# Shaping a minibinder against an M20/M25/M40 metallo-hydrolase

The target is an M20/M25/M40 family metallo-hydrolase from Pseudomonadota, possibly a single domain of it.

Target sequence: MSEITTLQPQLLWKWFDQICAIPHPSHHEDELANFIVNWAKEKQFFVERDDAGNVLIRKPATAGMENRTPVALQAHLDMVPQANEGNPHDFTQDPIRPYIDGDWVKAQGTTLGADNGIGLASALAVLESDDVAHPPLEVLLTMTEETGMDGALNLRRNWLQSDILINTDTEEIGEIYIGCAGGINANLE

Starting binder: QDYLAAVLDIVRLIIEAFSGPVVAAELNLEIFVRDDDRWRFVGSVHIRRDGSDRRVRMTFIDLR

Modelled complex:
């Protein structure tokens, strides 16, 4: 356990710490996938893997929200492995070592894996939370070969039961869609 | 428009999970709605946190 587990909100940073502790570079995601599958089984959530190795977890709606539109959260399991010059870090064997530096979380000598580790940790924190009302919920975790929306679009037809899909694995920071001029629409309620 | 309420419910959950006093971070969410056997992109949510400053921008396209 690293010091980041003292950060708030605790469920998010617990999961991010766990993700860092399990090697998950691109094309080597099975250990992390299996850990999450075993966790989901222990929580008695529905959990299934498809032929490509993607993970689907379902959590029933909270009381009173059973008839709300079902929603899926999607993240990818892999990280881009990069180490500082001279660092002999083995991304298939060695954990990422996160630490706190002022207002930042960083990794010792390597990439941190915040993309998509923060999205992944957020989805898992939502699954684990007992405090928040939510609709019927699915979490889809994709392997390297199935990353992004392309993987979700190519899934078996009825595997996802949700009517809304939220992709957390986009890397385009600061991208502005047509609706940026519709920042006026940010007050739609 | 039913999807908007569902998106707001989940966005609130993600904002709560992402809310911390210590970390500057960004999360960009792409929102899709089921349309028969396909997923149609309808917008995005950008969440940025920088210390105690939190900004959420929601952008929706093709709301028909």
């Amino acid at each position: 356990m690293s010091e980041i587990t003292t950060l708030q909100p605790q469920l998010l940073w617990k999961w991010f710490d766990q993700i860092c502790a399990i090697p998950h570079p691109s094309h080597h995601e099975d250990e992390l996938a299996n850990f999450i599958v075993n966790w989901a089984k222990e929580k008695q959530f529905f959990v299934e893997r498809d032929d490509a190795g993607n993970v689907l977890i379902r959590k029933p709606a909270t009381a009173g929200m059973e008839n709300r539109t079902p929603v899926a959260l999607q993240a990818h399991l892999d990280m881009v492995p990069q180490a500082n010059e001279g660092n002999p870090h083995d991304f298939t064997q060695d954990p990422i070592r996160p630490y706190i530096d002022g207002d930042w979380v960083k990794a010792q000598g390597t990439t941190l894996g915040a993309d998509n580790g923060i999205g992944l940790a957020s989805a898992l924190a939502v699954l684990e939370s007992d405090d928040v009302a939510h609709p019927p919920l699915e979490v889809l975790l994709t392997m390297t070969e199935e990353t992004g929306m392309d993987g979700a679009l190519n899934l078996r037809r009825n595997w996802l039961q949700s009517d809304i899909l939220i992709n957390t694995d986009t890397e385009e920071i600061g991208e502005i869609y047509i609706g940026c001029a519709g920042g006026i629409n940010a007050n739609l309620e | 428009q039913d999807y908007l309420a569902a998106v707001l419910d989940i966005v609130r959950l993600i904002i709560e999970a992402f809310s911390g006093p210590v970390v500057a971070a960004e999360l960009n969410l792409e929102i899709f709605v089921r349309d028969d056997d396909r997923w149609r992109f309808v917008g995005s949510v950008h969440i940025r946190r920088d210390g105690s400053d939190r900004r959420v921008r929601m952008t929706f396209i093709d709301l028909r």

The site combines a hydrophobic surface with an exposed strand, target residues 164 to 167. The 64-residue binder lays its helix on the surface and pairs its first strand with the target's.

All structures and binding effects here are computed predictions, not measurements. Each mutant is compared with the parent sequence, the best design so far.

## 1. Binder positions 13, 19 and 24

Given Leu13 to Ala, Ser19 to Gln and Ala24 to Ile, the model expects improved binding. Loop residue Ile24 reaches target Trp13, Ile118 and Ile176, where alanine had no steady contact. This hydrophobic burial plausibly outweighs the helix's reduced contact with target Val126, Val132 and His134 at Ala13. Gln19 stays peripheral. All three replacements carry forward.

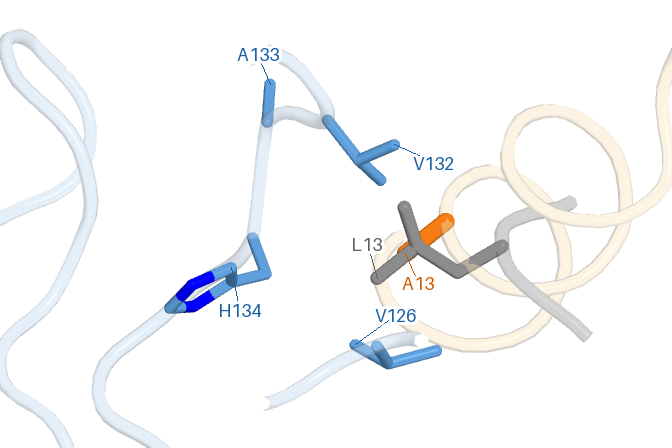
Leu13 to Ala beside target Val126, Val132 and His134, with the old side chain gray, the new orange and target residues blue. In every panel, a dashed line is a polar contact in that particular model; the text counts only contacts that most of the models share.

## 2. Binder positions 17, 23, 30 and 39

Predicted binding for the mutant with Ala17 to Lys, Val23 to Met, Glu30 to Val and Trp39 to Met falls below the parent's. Trp39, on the second strand, covers a broad patch including target Leu153, Leu160 and Leu165; methionine keeps only Leu153. Val30 loses a side-chain hydrogen bond to target Asn167. These losses may outweigh Lys17's new salt bridge to target Asp131. The parent stays.

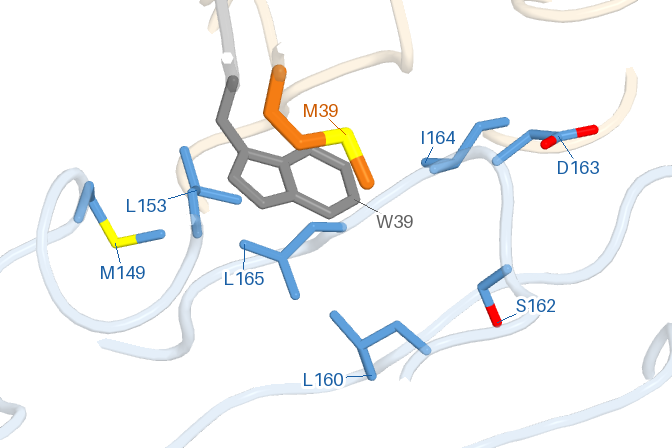
Trp39 to Met near target Leu153, Leu160 and Leu165.

## 3. Binder positions 15, 19 and 49

If we introduce Ile15 to Leu, Gln19 to Met and Arg49 to Asn, predicted binding holds steady. Asn49 gives up arginine's hydrogen bond to the backbone of target Cys180, and Leu15 loosens against target Ile184, suggesting that these contacts are dispensable. The parent stays.

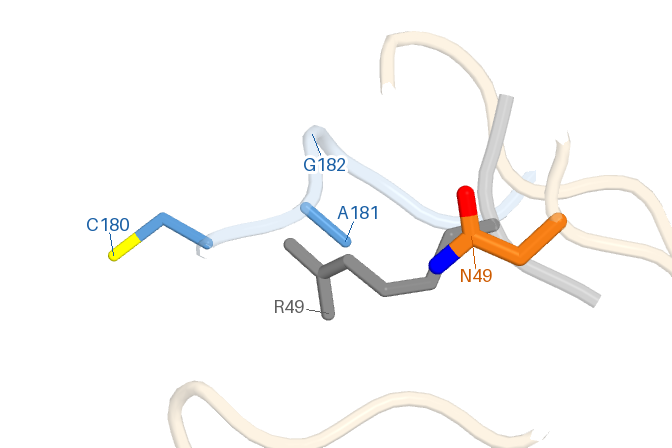
Arg49 to Asn near target Cys180 and Ala181.

## 4. Binder positions 17, 23, 25 and 28

The binder is changed by Ala17 to Val, Val23 to Tyr, Ala25 to Pro and Asn28 to Pro, and the model predicts enhanced binding. Helix residue Val17 settles against target Ala125, Val126 and Val132, which suit a compact hydrophobic group. Pro25 trades a backbone hydrogen bond to target Tyr177 for contact with target Leu12, Trp13 and Ile118. Tyr23 meets target Ile178, and Pro28 target Thr170. No single replacement can claim the gain, and all four carry forward.

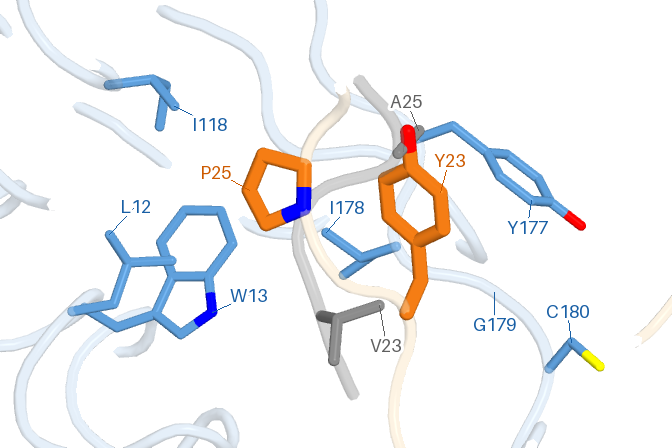
Val23 to Tyr and Ala25 to Pro near target Leu12, Trp13, Ile118 and Ile178.

## 5. Binder positions 16, 30 and 37

Given Glu16 to Gln, Glu30 to Pro and Asp37 to Ser, the model expects diminished binding. Pro30 keeps a backbone link to target Asn167 but loses the side-chain hydrogen bond, and Ser37 loses the salt bridge to target Arg157. Either could matter, while Gln16 still touches target Val132. The parent stays.

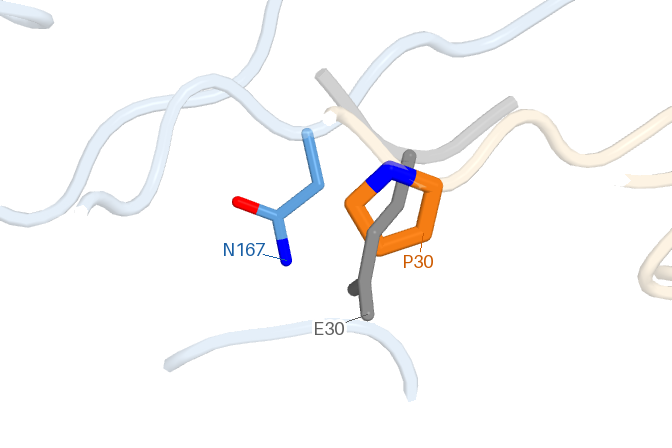
Glu30 to Pro beside target Asn167.

## 6. Binder positions 13, 18 and 23

With Ala13 to Tyr, Phe18 to Leu and Tyr23 to Phe, computed binding is weaker than the parent's. Tyr13 adds contacts with target Val126, His134 and Leu137, but its bulk may unseat the helix, since binder Asp9 and Ile10 each lose a contact. Phe23 leaves target Ile178, while Leu18 keeps phenylalanine's partners. The parent stays.

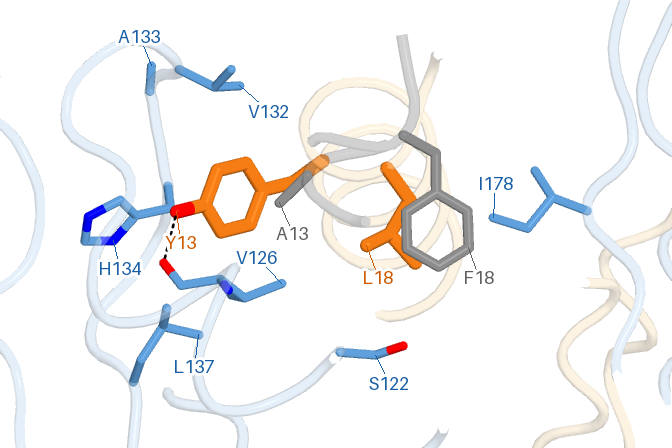
Ala13 to Tyr and Phe18 to Leu near target Ser122, Val126, His134 and Leu137.

## 7. Binder position 22

If we introduce Val22 to Arg, the prediction is tighter binding. This lone loop replacement earns the credit, but the contacts do not explain it: both side chains merely brush the target around Ile178 and Cys180. Arg22 carries forward.

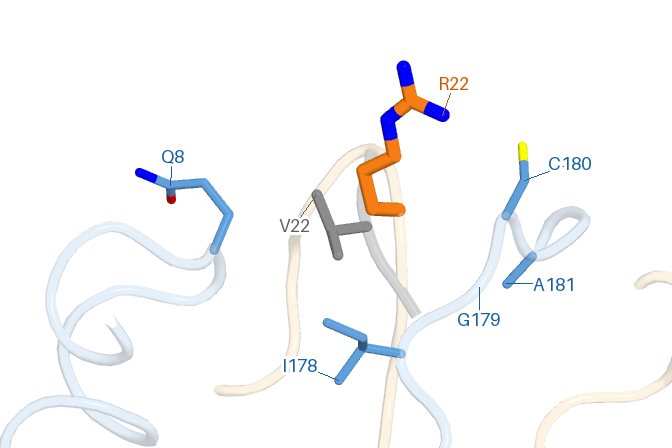
Val22 to Arg near target Ile178, Gly179 and Cys180.

## 8. Binder positions 53, 55 and 58

The third strand receives Asp53 to Glu, Arg55 to Phe and Met58 to Val, and modelled binding is impaired. Glu53 and Phe55 engage target Asn185, and Val58 adds backbone hydrogen bonds to target Asn187 and Glu189. Binder Phe60 leaves target Leu188, but the contacts offer no clear explanation. The parent stays.

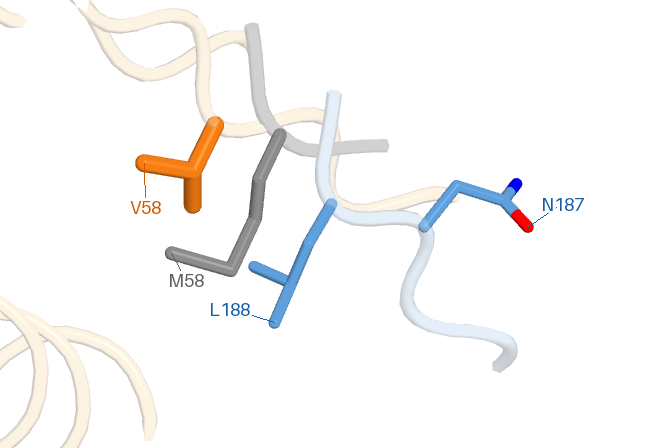
Met58 to Val beside target Asn187 and Leu188.

## 9. Binder position 61

Given Ile61 to Arg, the model expects essentially unaltered binding. Neither side chain steadily touches the target, which probably explains the tolerance. The parent stays.

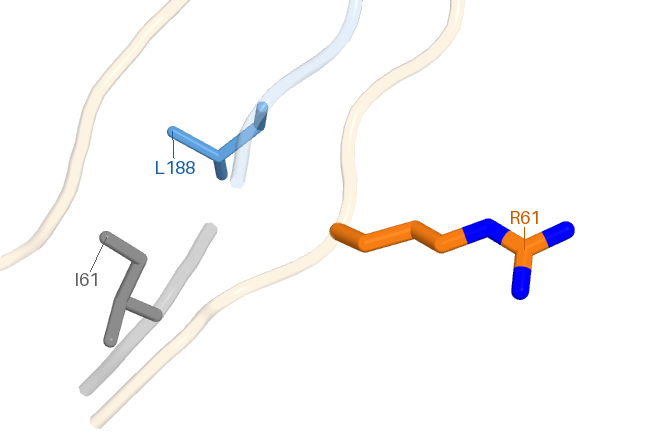
Ile61 to Arg with target Leu188, the old binder overlaid on the new pose.

## 10. Binder positions 14, 17 and 34

The mutant with Ile14 to Met, Val17 to Tyr and Arg34 to His has lower predicted binding than the parent. Arg34, on the first strand, forms a salt bridge with target Asp163 and hydrogen bonds to the backbone of target Leu160 and Ser162. The shorter, mostly neutral histidine still touches Asp163 but loses these links, a plausible cost. Tyr17 spreads toward target Pro9 and Leu11, while Met14 makes only glancing contact. The parent stays.

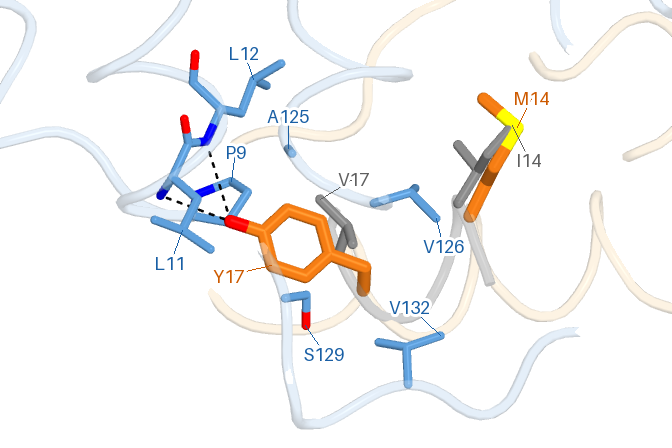
Val17 to Tyr and Ile14 to Met near target Leu11, Ala125, Val126 and Val132.

## 11. Binder positions 16, 33 and 54

If we introduce Glu16 to Leu, Val33 to Leu and Arg54 to His, predicted binding loosens. Leu16 still meets target Val132, Leu33 gains target Ile164, and His54 loses target Gly183. Binder Pro25 also slips off target Ile118, but no clear cause emerges. The parent stays.

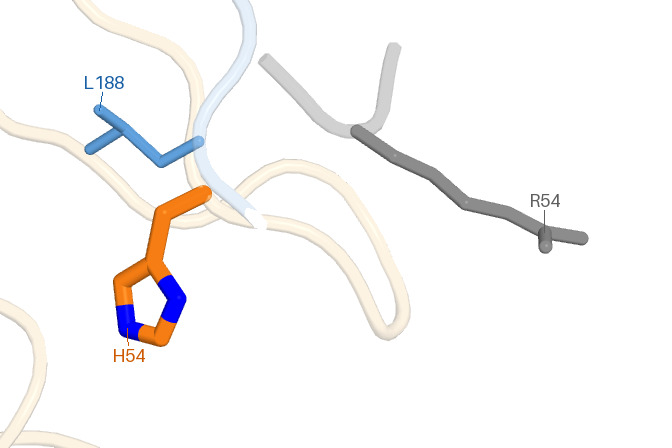
Arg54 to His with target Leu188, the old binder overlaid on the new pose.

## 12. Binder positions 22, 26, 49 and 54

The replacements are Arg22 to Ile, Glu26 to Asp, Arg49 to Glu and Arg54 to Tyr, and the model predicts severe impairment. Ile22 rests against target Ile178 and Tyr54 pairs with the target backbone, while Asp26 and Glu49 have no steady partners. Losing Arg22, favorable on its own, may contribute, as may the large loss of positive charge. The parent stays.

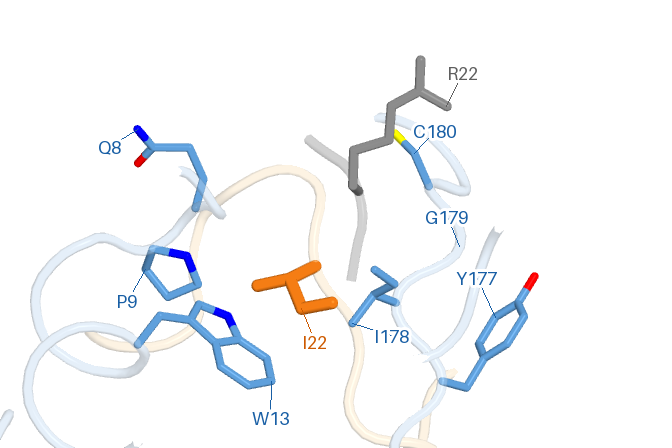
Arg22 to Ile near target Tyr177, Ile178 and Cys180.

## 13. Binder positions 20, 34 and 55

Given Gly20 to Thr, Arg34 to Lys and Arg55 to Ser, the model expects diminished binding. Thr20 and Ser55 remain marginal. Lys34 keeps the charge, yet loses the salt bridge to target Asp163 and the hydrogen bonds to target Leu160 and Ser162. As with histidine, this suggests that arginine's reach and multiple hydrogen-bond donors matter. The parent stays.

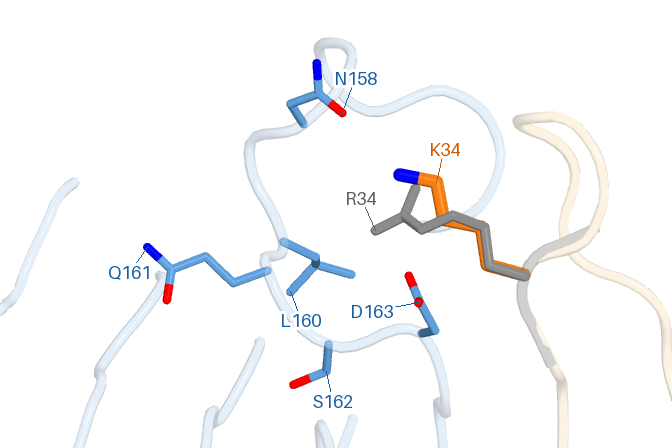
Arg34 to Lys near target Leu160, Ser162 and Asp163.

## 14. Binder positions 3, 13 and 39

With Tyr3 to Met, Ala13 to Ile and Trp39 to Leu, predicted binding drops far below the parent's. Leu39 touches target Met149, Leu153 and Leu165 but abandons Leu160, Asp163 and Ile164, apparently too small to replace the indole ring. Ile13 returns bulk beside target Val126 and may crowd the helix. Met3 preserves contact with target Ile164. The parent stays.

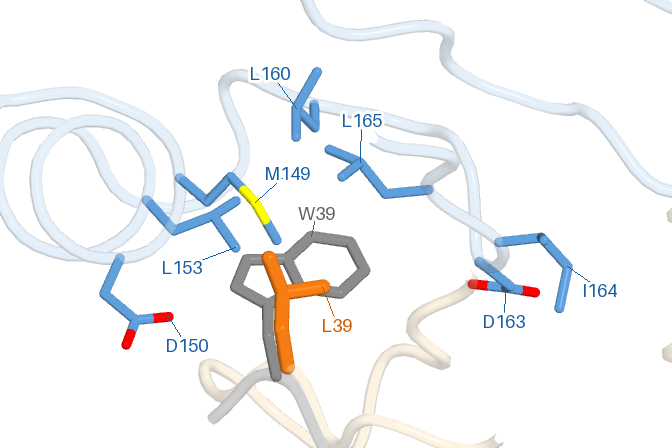
Trp39 to Leu near target Leu153, Leu160, Asp163 and Leu165.

## 15. Binder positions 10, 18 and 21

If we introduce Ile10 to Val, Phe18 to Leu and Pro21 to Ser, predicted binding tightens. Val10 gives up target Leu73, Leu18 gives up target Ser122, and Ser21 eases off target Gln8. The smaller side chains may permit better seating: the pose shifts, binder Arg22 forms a salt bridge with target Asp103, and binder Tyr23 reaches target Leu7. Leu18 also appeared in the weaker mutant 6, so context seems to matter. All three carry forward.

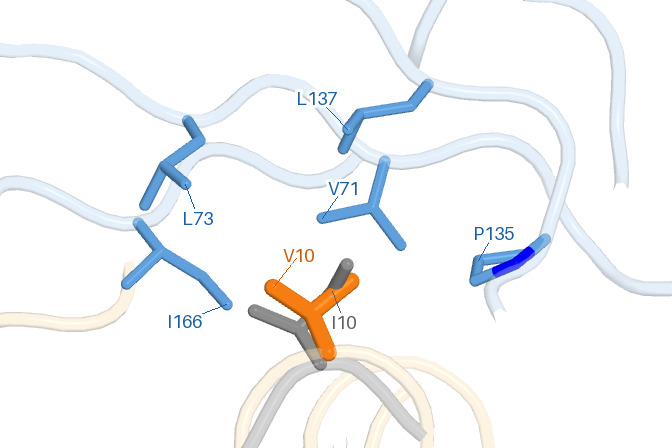
Ile10 to Val near target Val71, Leu73, Pro135 and Ile166.

## 16. Binder positions 6, 7 and 14

The helix receives Ala6 to Asp, Val7 to Ala and Ile14 to Leu, with no net effect on predicted binding. Asp6 gains a salt bridge to target Arg68 and a hydrogen bond to target Thr69, and Leu14 adds target Ser122. The pose shifts and binder Ile31 leaves target Ile166, so gains and losses may cancel. The parent stays.

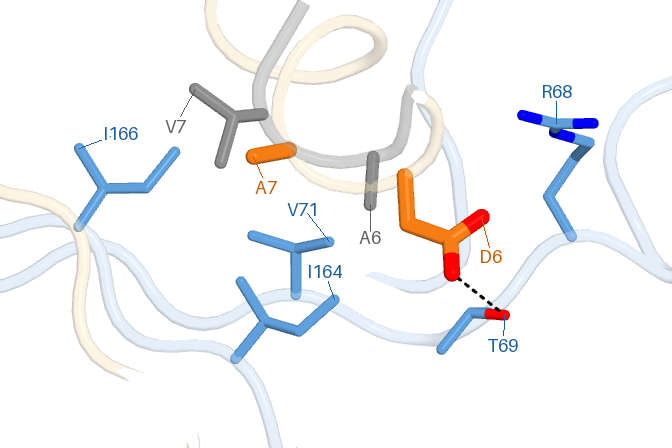
Ala6 to Asp and Val7 to Ala near target Arg68, Thr69 and Ile164.

## What this target wants

The best design combines the replacements of mutants 1, 4, 7 and 15. It has a confidently modelled interface and is predicted to bind far better than the start.

Final binder: QDYLAAVLDVVRAIIEVLQGSRYIPELPLEIFVRDDDRWRFVGSVHIRRDGSDRRVRMTFIDLR

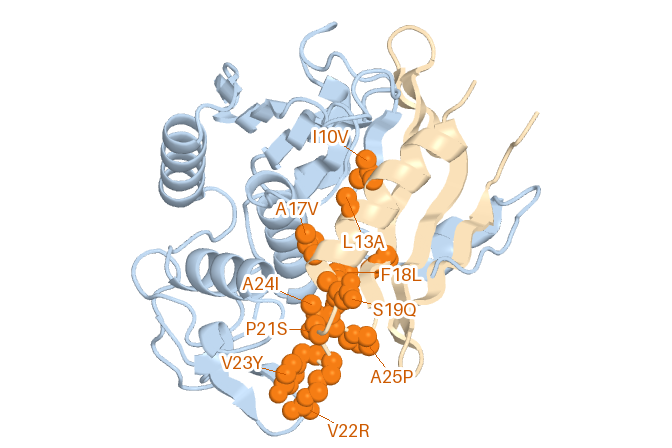
The final complex, with the target pale blue, the binder pale orange and side chains that differ from the start as orange spheres.

Most replacements came in groups, so individual preferences are inferences. Along the binder helix, the predictions favor compact hydrophobic residues: Val10 against target Val71 and Ile166, and Ala13 and Val17 against target Val126. In the following loop, they favor Arg22 near target Asp103, Tyr23 among target Leu7, Trp13 and Trp104, and hydrophobic Ile24 against target Trp13 and Ile118.

Around the paired strand, they favor keeping binder Glu30 for target Asn167, Arg34 for target Asp163, Asp37 for target Arg157, and the broad ring of Trp39 over target Leu153 and Leu165. They disfavor large side chains at binder positions 13 and 17, smaller substitutes at 34 and 39, and adding third-strand contacts for their own sake.